Substitutions in an antibody Fv designed against a Clostridium ESAT-6-like protein

Target, an ESAT-6-like protein from Clostridium: MADKIRLTVSEIDHTASVFAKNGQDIENVLKALTNEKNKLVSSWEGDAAKAFSSEFDQFAPQVTQFAKLVEQIGQQLKSASKTMQDTDAKVASALHR

Starting Fv, numbered sequentially along each chain: VH: EVQLQQSGTVLARPGASVKMSCEASGYTSDIYTAHWVKQRPGQGLEWIGAINTYLDQTSYIQKFKGKAKLTAVTSTTSVYMELSSLTNEDSAVYYCTLGILIDNMDYWGQGTLVTVSA VL: EIVLTQSPVTLSVTPGDSVSLSCRASRDINIFLHWFQQTSHESPRLLIKYASTLESGIPSRFSGSGSGTDFTLSINSVETEDFGMYFCQQDLDTPSTFGGGTKLEIK

Structure prediction before any mutation:
Amino acid sequence: MADKIRLTVSEIDHTASVFAKNGQDIENVLKALTNEKNKLVSSWEGDAAKAFSSEFDQFAPQVTQFAKLVEQIGQQLKSASKTMQDTDAKVASALHR
Amino acid sequence: EVQLQQSGTVLARPGASVKMSCEASGYTSDIYTAHWVKQRPGQGLEWIGAINTYLDQTSYIQKFKGKAKLTAVTSTTSVYMELSSLTNEDSAVYYCTLGILIDNMDYWGQGTLVTVSA
Amino acid sequence: EIVLTQSPVTLSVTPGDSVSLSCRASRDINIFLHWFQQTSHESPRLLIKYASTLESGIPSRFSGSGSGTDFTLSINSVETEDFGMYFCQQDLDTPSTFGGGTKLEIK
């Protein structure tokens, strides 16, 4: 029982870290692409460049919301892992005399 | 509720070093980004640097490279900033901020006042 | 290094007035602009993130708009607790930078 709970907590913690890291990576990719878009538009003249820039800028808020969701899942997994760990500790303490 | 508690007021002489601390309560995780921000009396906010515990990265604004050193202790959800070679220009309030989501400055500490005088 | 220029430097208003505060970036920062409030002797607090997203717990009288280089923080019907300093901040690029601030004061 205790060993299975410990293994499950370890796996949840790993998954939580993966989601947290990838949420930040998504935002960092968006920032990198924003900088590349700015470089392109600075040397690209005309209405097509303005249209591209506008479409990219409209897309950005959706990407930040997705990145936030991914990171929130990671935080929720961390919270679940903590709850499982605390529950096991309370049971162990109650069994001691 | 996440709360940040910073270390107390520092009185220092020119040339000394100071190490400030910032500890989170209500959040116990090794996944966070912490920033440090300087505010001189009656002036605005100046970003010093950040430490990201899950990408294992530290960054600084140029004027604080070699001046400030950021470290983190993830087991206590804590961050530290050491300022070296203090001068009168370092007299300020120093805030720590914590981002536990990609929103990087969600929580702020109460500030640490540093006063440098002869 | 991205420079953020806030205007006006000081804005004097009466409670109940509606106001707009400006932040201009030295280059295109898309939506990576955030707004902070600092009332007397307190730590800053986040009001608006990503130019227009209201932070949880912030009154709906605050709103943000803009993208690229021109950003606006609006306060609809200023309340007495709203007086203080307002800062914009960008985090598109490292180093992150703050604007010089706008002081909202009672007329």

All structures and binding outcomes described here were predicted by computer rather than measured.

Round 1 introduced leucine in place of VH Ile102, asparagine in place of VL Tyr50 and glutamate in place of VL Asp91. Predicted binding was judged worse than that of the parent sequence, which was retained. Leucine kept the contacts of isoleucine, but Asn50 gave up the tyrosine's hydrogen bond and packing with target Glu27, and Glu91 lacked the salt bridge to target Lys31. Either loss could have contributed.

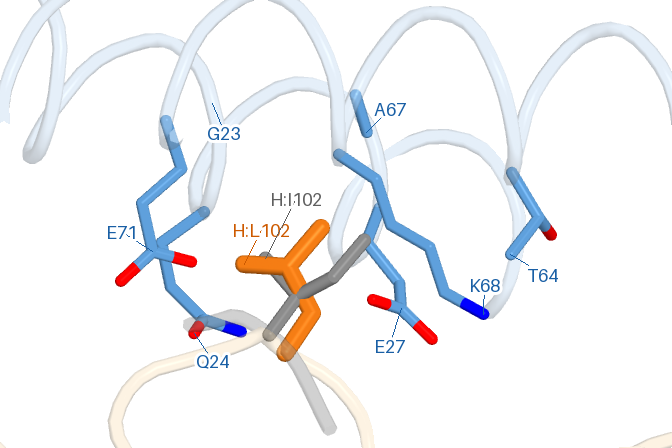
Leucine (orange) in place of VH Ile102 (gray), with target residues in blue, including Glu27, Ala67, Lys68 and Glu71. Here and below, any dashes link polar atoms that lie close in one sampled model; the text goes by what most predictions agree on, which may be fewer bonds.

Round 2 placed serine at VL Thr53, threonine at VL Asp91 and asparagine at VL Asp93. Predicted affinity stayed about the same, and the parent sequence stood. Position 53 had been marginal, and Asn93 preserved the hydrogen bond to target Asn35. Thr91 kept a backbone hydrogen bond to target Lys31 while shedding both the salt bridge and an unfavorable approach to target Glu27, changes that may have canceled.

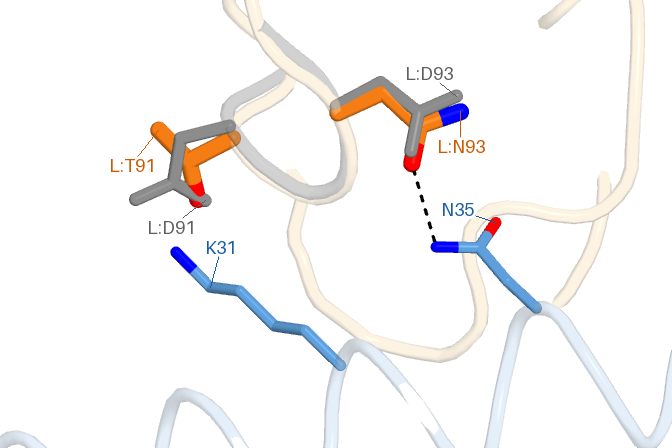
Threonine and asparagine in place of VL Asp91 and Asp93, with target Lys31 and Asn35.

When introduced in round 3, serine in place of VH Tyr54, histidine in place of VH Leu55 and serine in place of VL Leu92 severely impaired predicted binding and were discarded. The variant could not be placed reliably on the target. The original VH pair had covered target Lys21 and Gln24, and Leu92 had lain against target Lys31, Thr34 and Asn35, so the combination probably removed too much nonpolar surface.

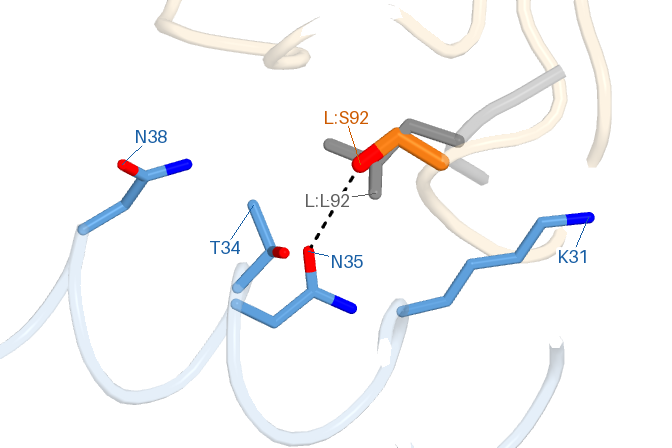
Serine in place of VL Leu92, with target Lys31, Thr34, Asn35 and Asn38.

In round 4, with phenylalanine in place of VH Leu55, modeled binding appeared essentially unaffected, and leucine was kept. The ring left target Lys21 and only grazed target Gln24 and Asp25, while VH Tyr54 lost its hold on Gln24. Aromatic bulk alone seemed to offer nothing here.

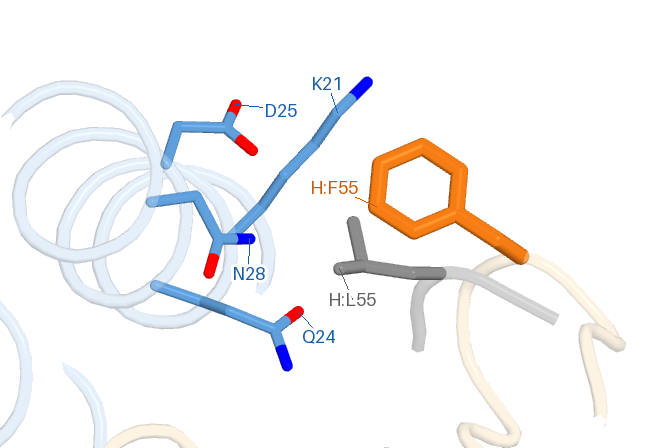
Phenylalanine in place of VH Leu55, with target Lys21, Gln24, Asp25 and Asn28.

When the binder carried only leucine in place of VH Ile102, in round 5, its predicted affinity rose, and the variant became the parent sequence. This CDR-H3 residue kept its backbone hydrogen bond to target Glu71 and its contacts with Ala67, Lys68 and Glu71, but withdrew from Gln24 and Glu27. VH Leu55 newly met target Gln24, and VH Leu101 met target Lys68, suggesting that the altered branching let neighbors settle better. The decline in round 1 therefore probably involved the VL substitutions.

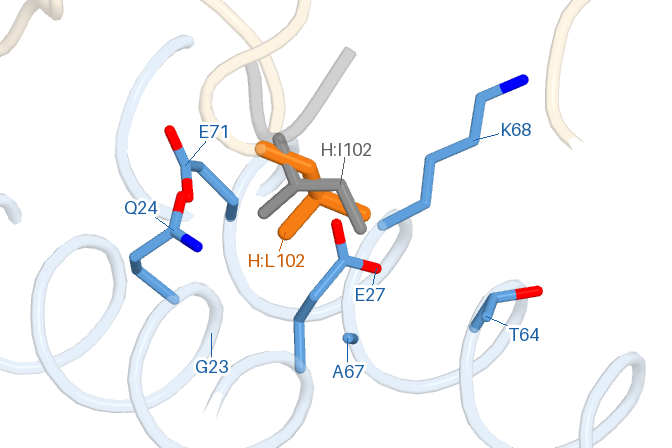
Leucine in place of VH Ile102, with target Gln24, Glu27, Ala67, Lys68 and Glu71.

Round 6 combined leucine in place of VH Ile31, lysine in place of VH Leu101 and aspartate in place of VL Leu92. Computed binding was judged far worse, and none was kept. No credible complex emerged. Ile31 had touched target Ala20, and Leu101 had rested against target Lys68, Glu71 and Gln72. Placing charges at interface positions 101 and 92, where they would be costly to strip of water, was a plausible cause.

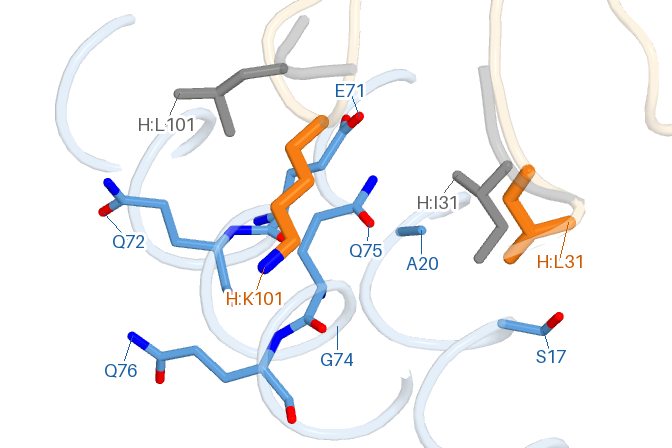
Lysine in place of VH Leu101 and leucine in place of VH Ile31, overlaid on the earlier design's pose, with target Ser17, Ala20, Glu71 and Gln72.

Round 7 tested serine in place of VL Asp91. Predicted affinity barely moved, so the parent sequence remained. The backbone hydrogen bond to target Lys31 survived, and the salt bridge appeared dispensable, perhaps because the aspartate also repelled target Glu27. VH Asp103, however, now approached that same glutamate.

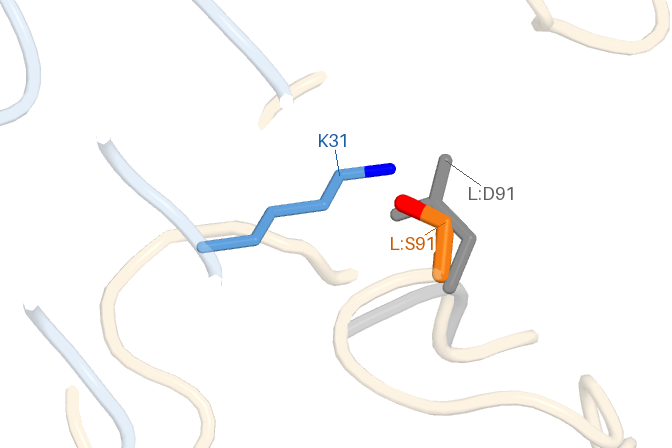
Serine in place of VL Asp91, with target Lys31.

In round 8, aspartate in place of VH Ser29, lysine in place of VH Leu55 and glycine in place of VH Asp103 impaired predicted binding and were dropped. Asp29 formed a salt bridge with target Lys78, but VH Asp30 lost its own. Lys55 paired with target Asp25 instead of contacting Gln24, and Gly103 lacked the earlier backbone hydrogen bond to Gln24. VH Ile31 and Tyr54 also left target Ala20. The new ion pairs apparently did not repay these losses.

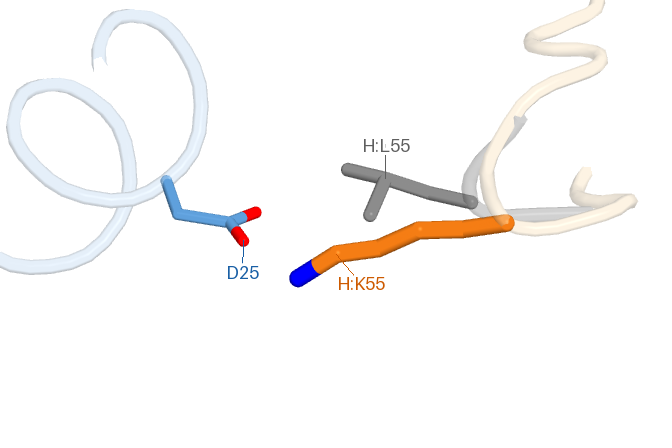
Lysine in place of VH Leu55, with target Asp25 and the old binder overlaid on the new pose.

Round 9 put leucine in place of both VH Tyr27 and VH Ile100, and isoleucine in place of VL Phe32. In their presence, modeled binding appeared greatly diminished, and the parent sequence was kept. The binding orientation became uncertain. Tyr27 and the backbone of Ile100 had hydrogen-bonded to target Gln75, while Phe32 had covered target Glu27, Leu30 and Lys31. Loss of either ring could have mattered.

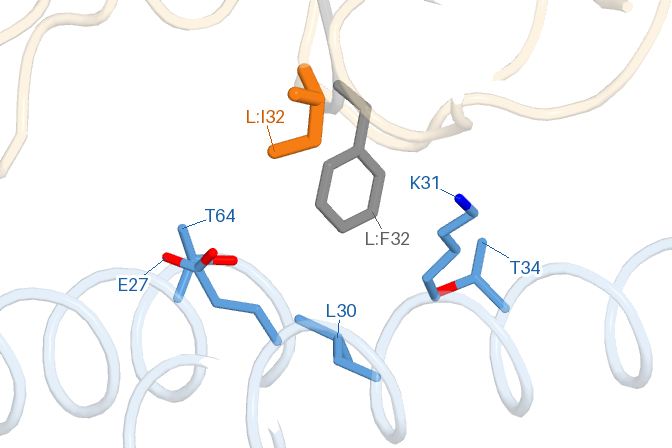
Isoleucine in place of VL Phe32, with target Glu27, Leu30 and Lys31.

With arginine in place of VH Leu102, serine in place of VL Asp91 and glutamine in place of VL Leu92, in round 10, predicted affinity fell steeply, and the variant was set aside. It yielded no dependable structure of the complex. Since Ser91 had been tolerated alone, the leucine replacements were likelier causes. Arginine may have fitted poorly beside target Ala67 and Lys68, and glutamine made position 92 polar again.

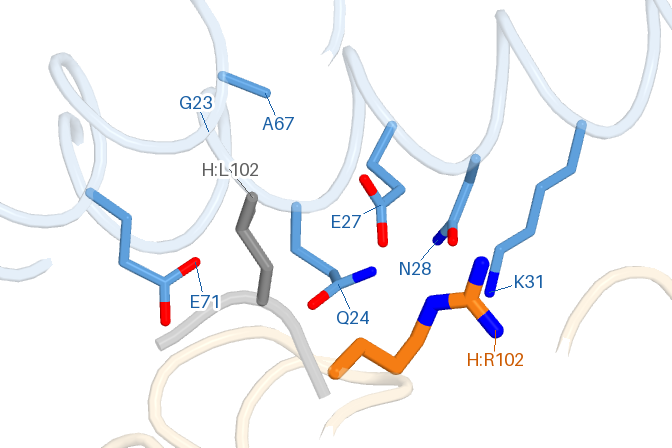
Arginine in place of VH Leu102, overlaid on the earlier design's pose, with target Gln24, Glu27, Ala67 and Glu71.

Round 11 assessed valine in place of VH Ile31, isoleucine in place of VH Asp103 and tyrosine in place of VL Phe32. Predicted binding was judged worse, leaving the parent sequence unchanged. Val31 touched target Ser17 as well as Ala20, but Ile103 lost the backbone hydrogen bond to target Gln24. Tyr32 shifted from target Glu27 and Leu30 toward Thr34, possibly to accommodate its hydroxyl, and VH Tyr54 lost a hydrogen bond to target Glu71 while gaining one to Asn28.

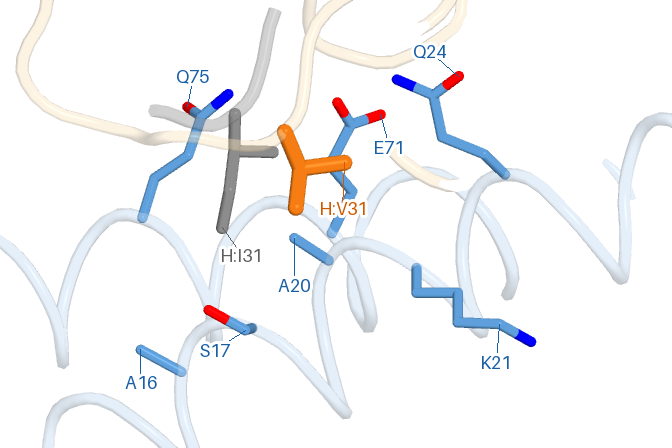
Valine in place of VH Ile31, with target Ser17, Ala20 and Lys21.

Round 12 brought phenylalanine in place of VH Ser29, tyrosine in place of VH Leu55 and asparagine in place of VL Asp28. Predicted affinity went up, and all three were carried forward. Where serine had only brushed target Lys78, Phe29 spread across Ala16, Ser17, Ala20, Gln75 and Lys78. Tyr55 hydrogen-bonded to target Asp25 and Asn28, which the phenylalanine side chain of round 4 could not do. VL Asn28 replaced a likely repulsion from target Asp57 with a hydrogen bond. The gain could not be apportioned, but it came despite lost salt bridges to target Lys37 and Lys78.

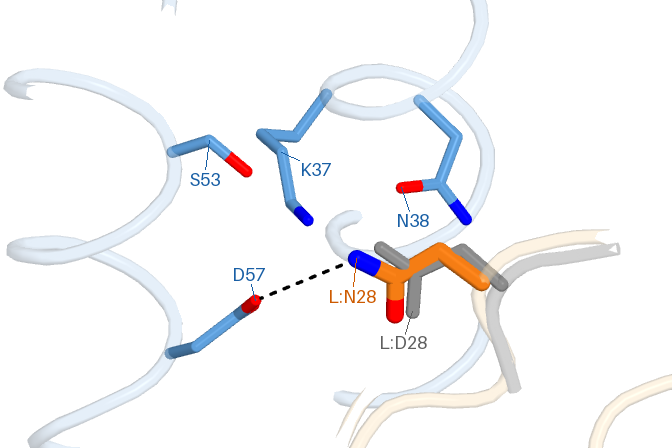
Asparagine in place of VL Asp28, with target Lys37, Asn38, Ser53 and Asp57.

Introduced in round 13, serine in place of VL Asn30 had no clear effect on predicted binding and was not adopted. The shorter side chain traded a hydrogen bond to target Thr34 for one to target Asp57 and made less packing contact. Either small polar residue seemed adequate.

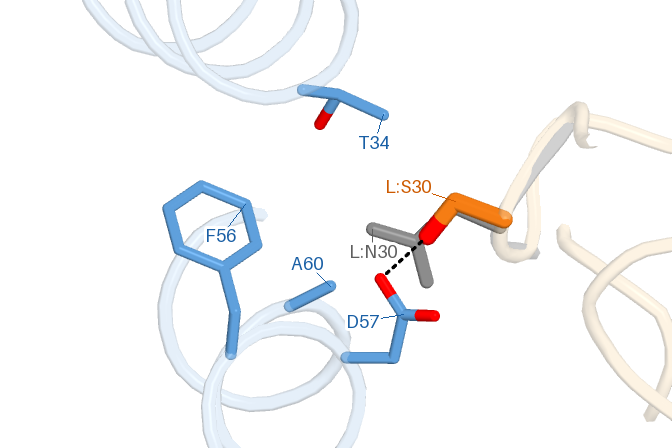
Serine in place of VL Asn30, with target Thr34 and Asp57.

Round 14 restored serine in place of VH Phe29, isoleucine in place of VH Leu102 and aspartate in place of VL Asn28. Modeled binding appeared diminished, and the reversions were rejected. Ile102 made much the same contacts as leucine, but Ser29 vacated the patch around target Ala16 and Ala20, and Asp28 again lay near target Asp57. Recovering the salt bridges to target Lys37 and Lys78 did not compensate.

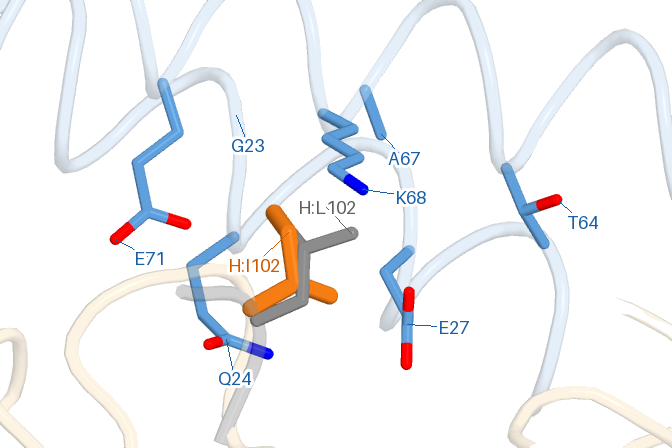
Isoleucine in place of VH Leu102, with target Gly23, Glu27, Ala67, Lys68 and Glu71.

When the binder carried aspartate in place of VH Phe29, arginine in place of VH Tyr55 and aspartate in place of VL Asn28, in round 15, its expected affinity fell, and the parent sequence stayed. Asp29 touched only target Lys78, and Arg55 exchanged the tyrosine's packing and hydrogen bonds for a salt bridge to target Asp25. Asp28 regained target Lys37 but also the like charge of Asp57. Charge pairing again seemed a poor substitute for close fit.

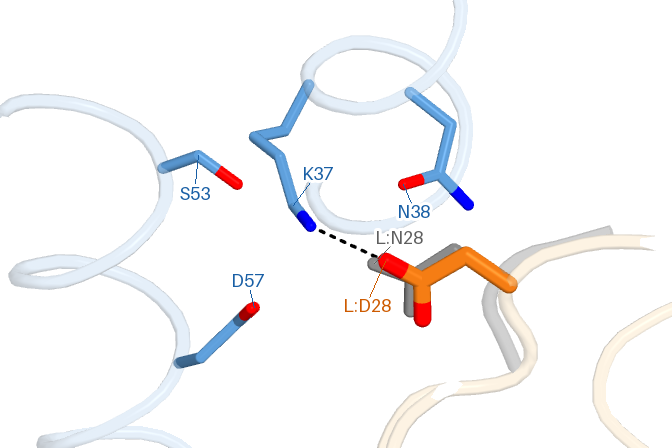
Aspartate in place of VL Asn28, with target Lys37, Asn38 and Asp57.

Round 16 joined leucine in place of VH Ile31 with serine in place of both VL Asn30 and VL Asp91. Predicted binding was judged better, and all three were adopted. Leu31 moved from target Ala20 to Ser17 and Lys21. Ser30 hydrogen-bonded to target Asp57, while VL Asn28 lost that bond. Ser91 removed a negative charge near target Glu27, and VH Asp103 took over the salt bridge to target Lys31. Each serine had been neutral alone in an earlier parent sequence, so the gain may have come from Leu31 or from the combination.

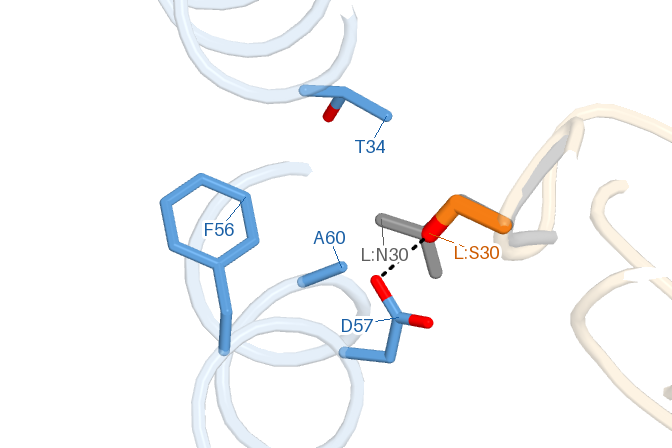
Serine in place of VL Asn30, with target Thr34 and Asp57.

This variant was the best overall and was predicted, with a confidently modeled interface, to bind far better than the starting Fv. It differed by VH Phe29, Leu31, Tyr55 and Leu102, and VL Asn28, Ser30 and Ser91.

Final Fv: VH: EVQLQQSGTVLARPGASVKMSCEASGYTFDLYTAHWVKQRPGQGLEWIGAINTYYDQTSYIQKFKGKAKLTAVTSTTSVYMELSSLTNEDSAVYYCTLGILLDNMDYWGQGTLVTVSA VL: EIVLTQSPVTLSVTPGDSVSLSCRASRNISIFLHWFQQTSHESPRLLIKYASTLESGIPSRFSGSGSGTDFTLSINSVETEDFGMYFCQQSLDTPSTFGGGTKLEIK

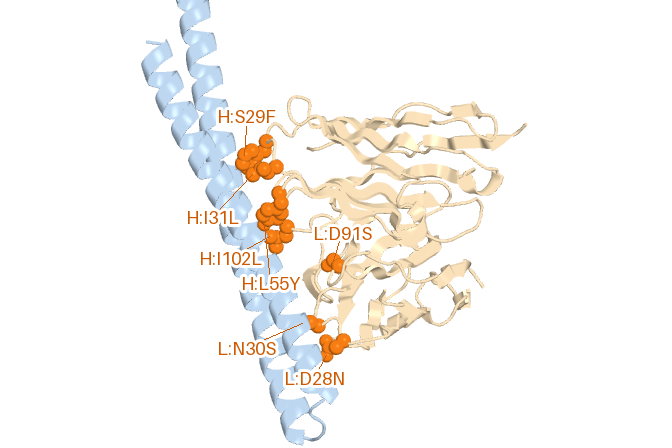
The final complex, with the target pale blue, the binder pale orange and side chains differing from the start as orange spheres.

Overall, the predictions favored nonpolar and aromatic side chains lying along the target's helices, supported by hydrogen bonds, although only VH Leu102 improved them in isolation. In VH, the favored set was phenylalanine at 29 over target Ala16 and Ala20, leucine at 31, tyrosines at 54 and 55 bonding to target Glu71, Asp25 and Asn28, and leucines at 101 and 102 beside target Lys68. Tyr27 and the Ile100 backbone held target Gln75, and Asp103 paired with target Lys31. In VL, the predictions favored retaining Phe32, Tyr50 and Leu92 along the target surface from Glu27 to Asn35, with small, neutral polar residues at 28, 30 and 91, near the target's acidic Asp57 and Glu27.

The predictions disfavored combinations that traded aromatic or leucine contacts for charges, even where salt bridges formed, as at VH 29 and 55. Every variant with a polar residue at VL 92 or a positive charge at VH 101 or 102 fared far worse in the model, though each also carried other substitutions.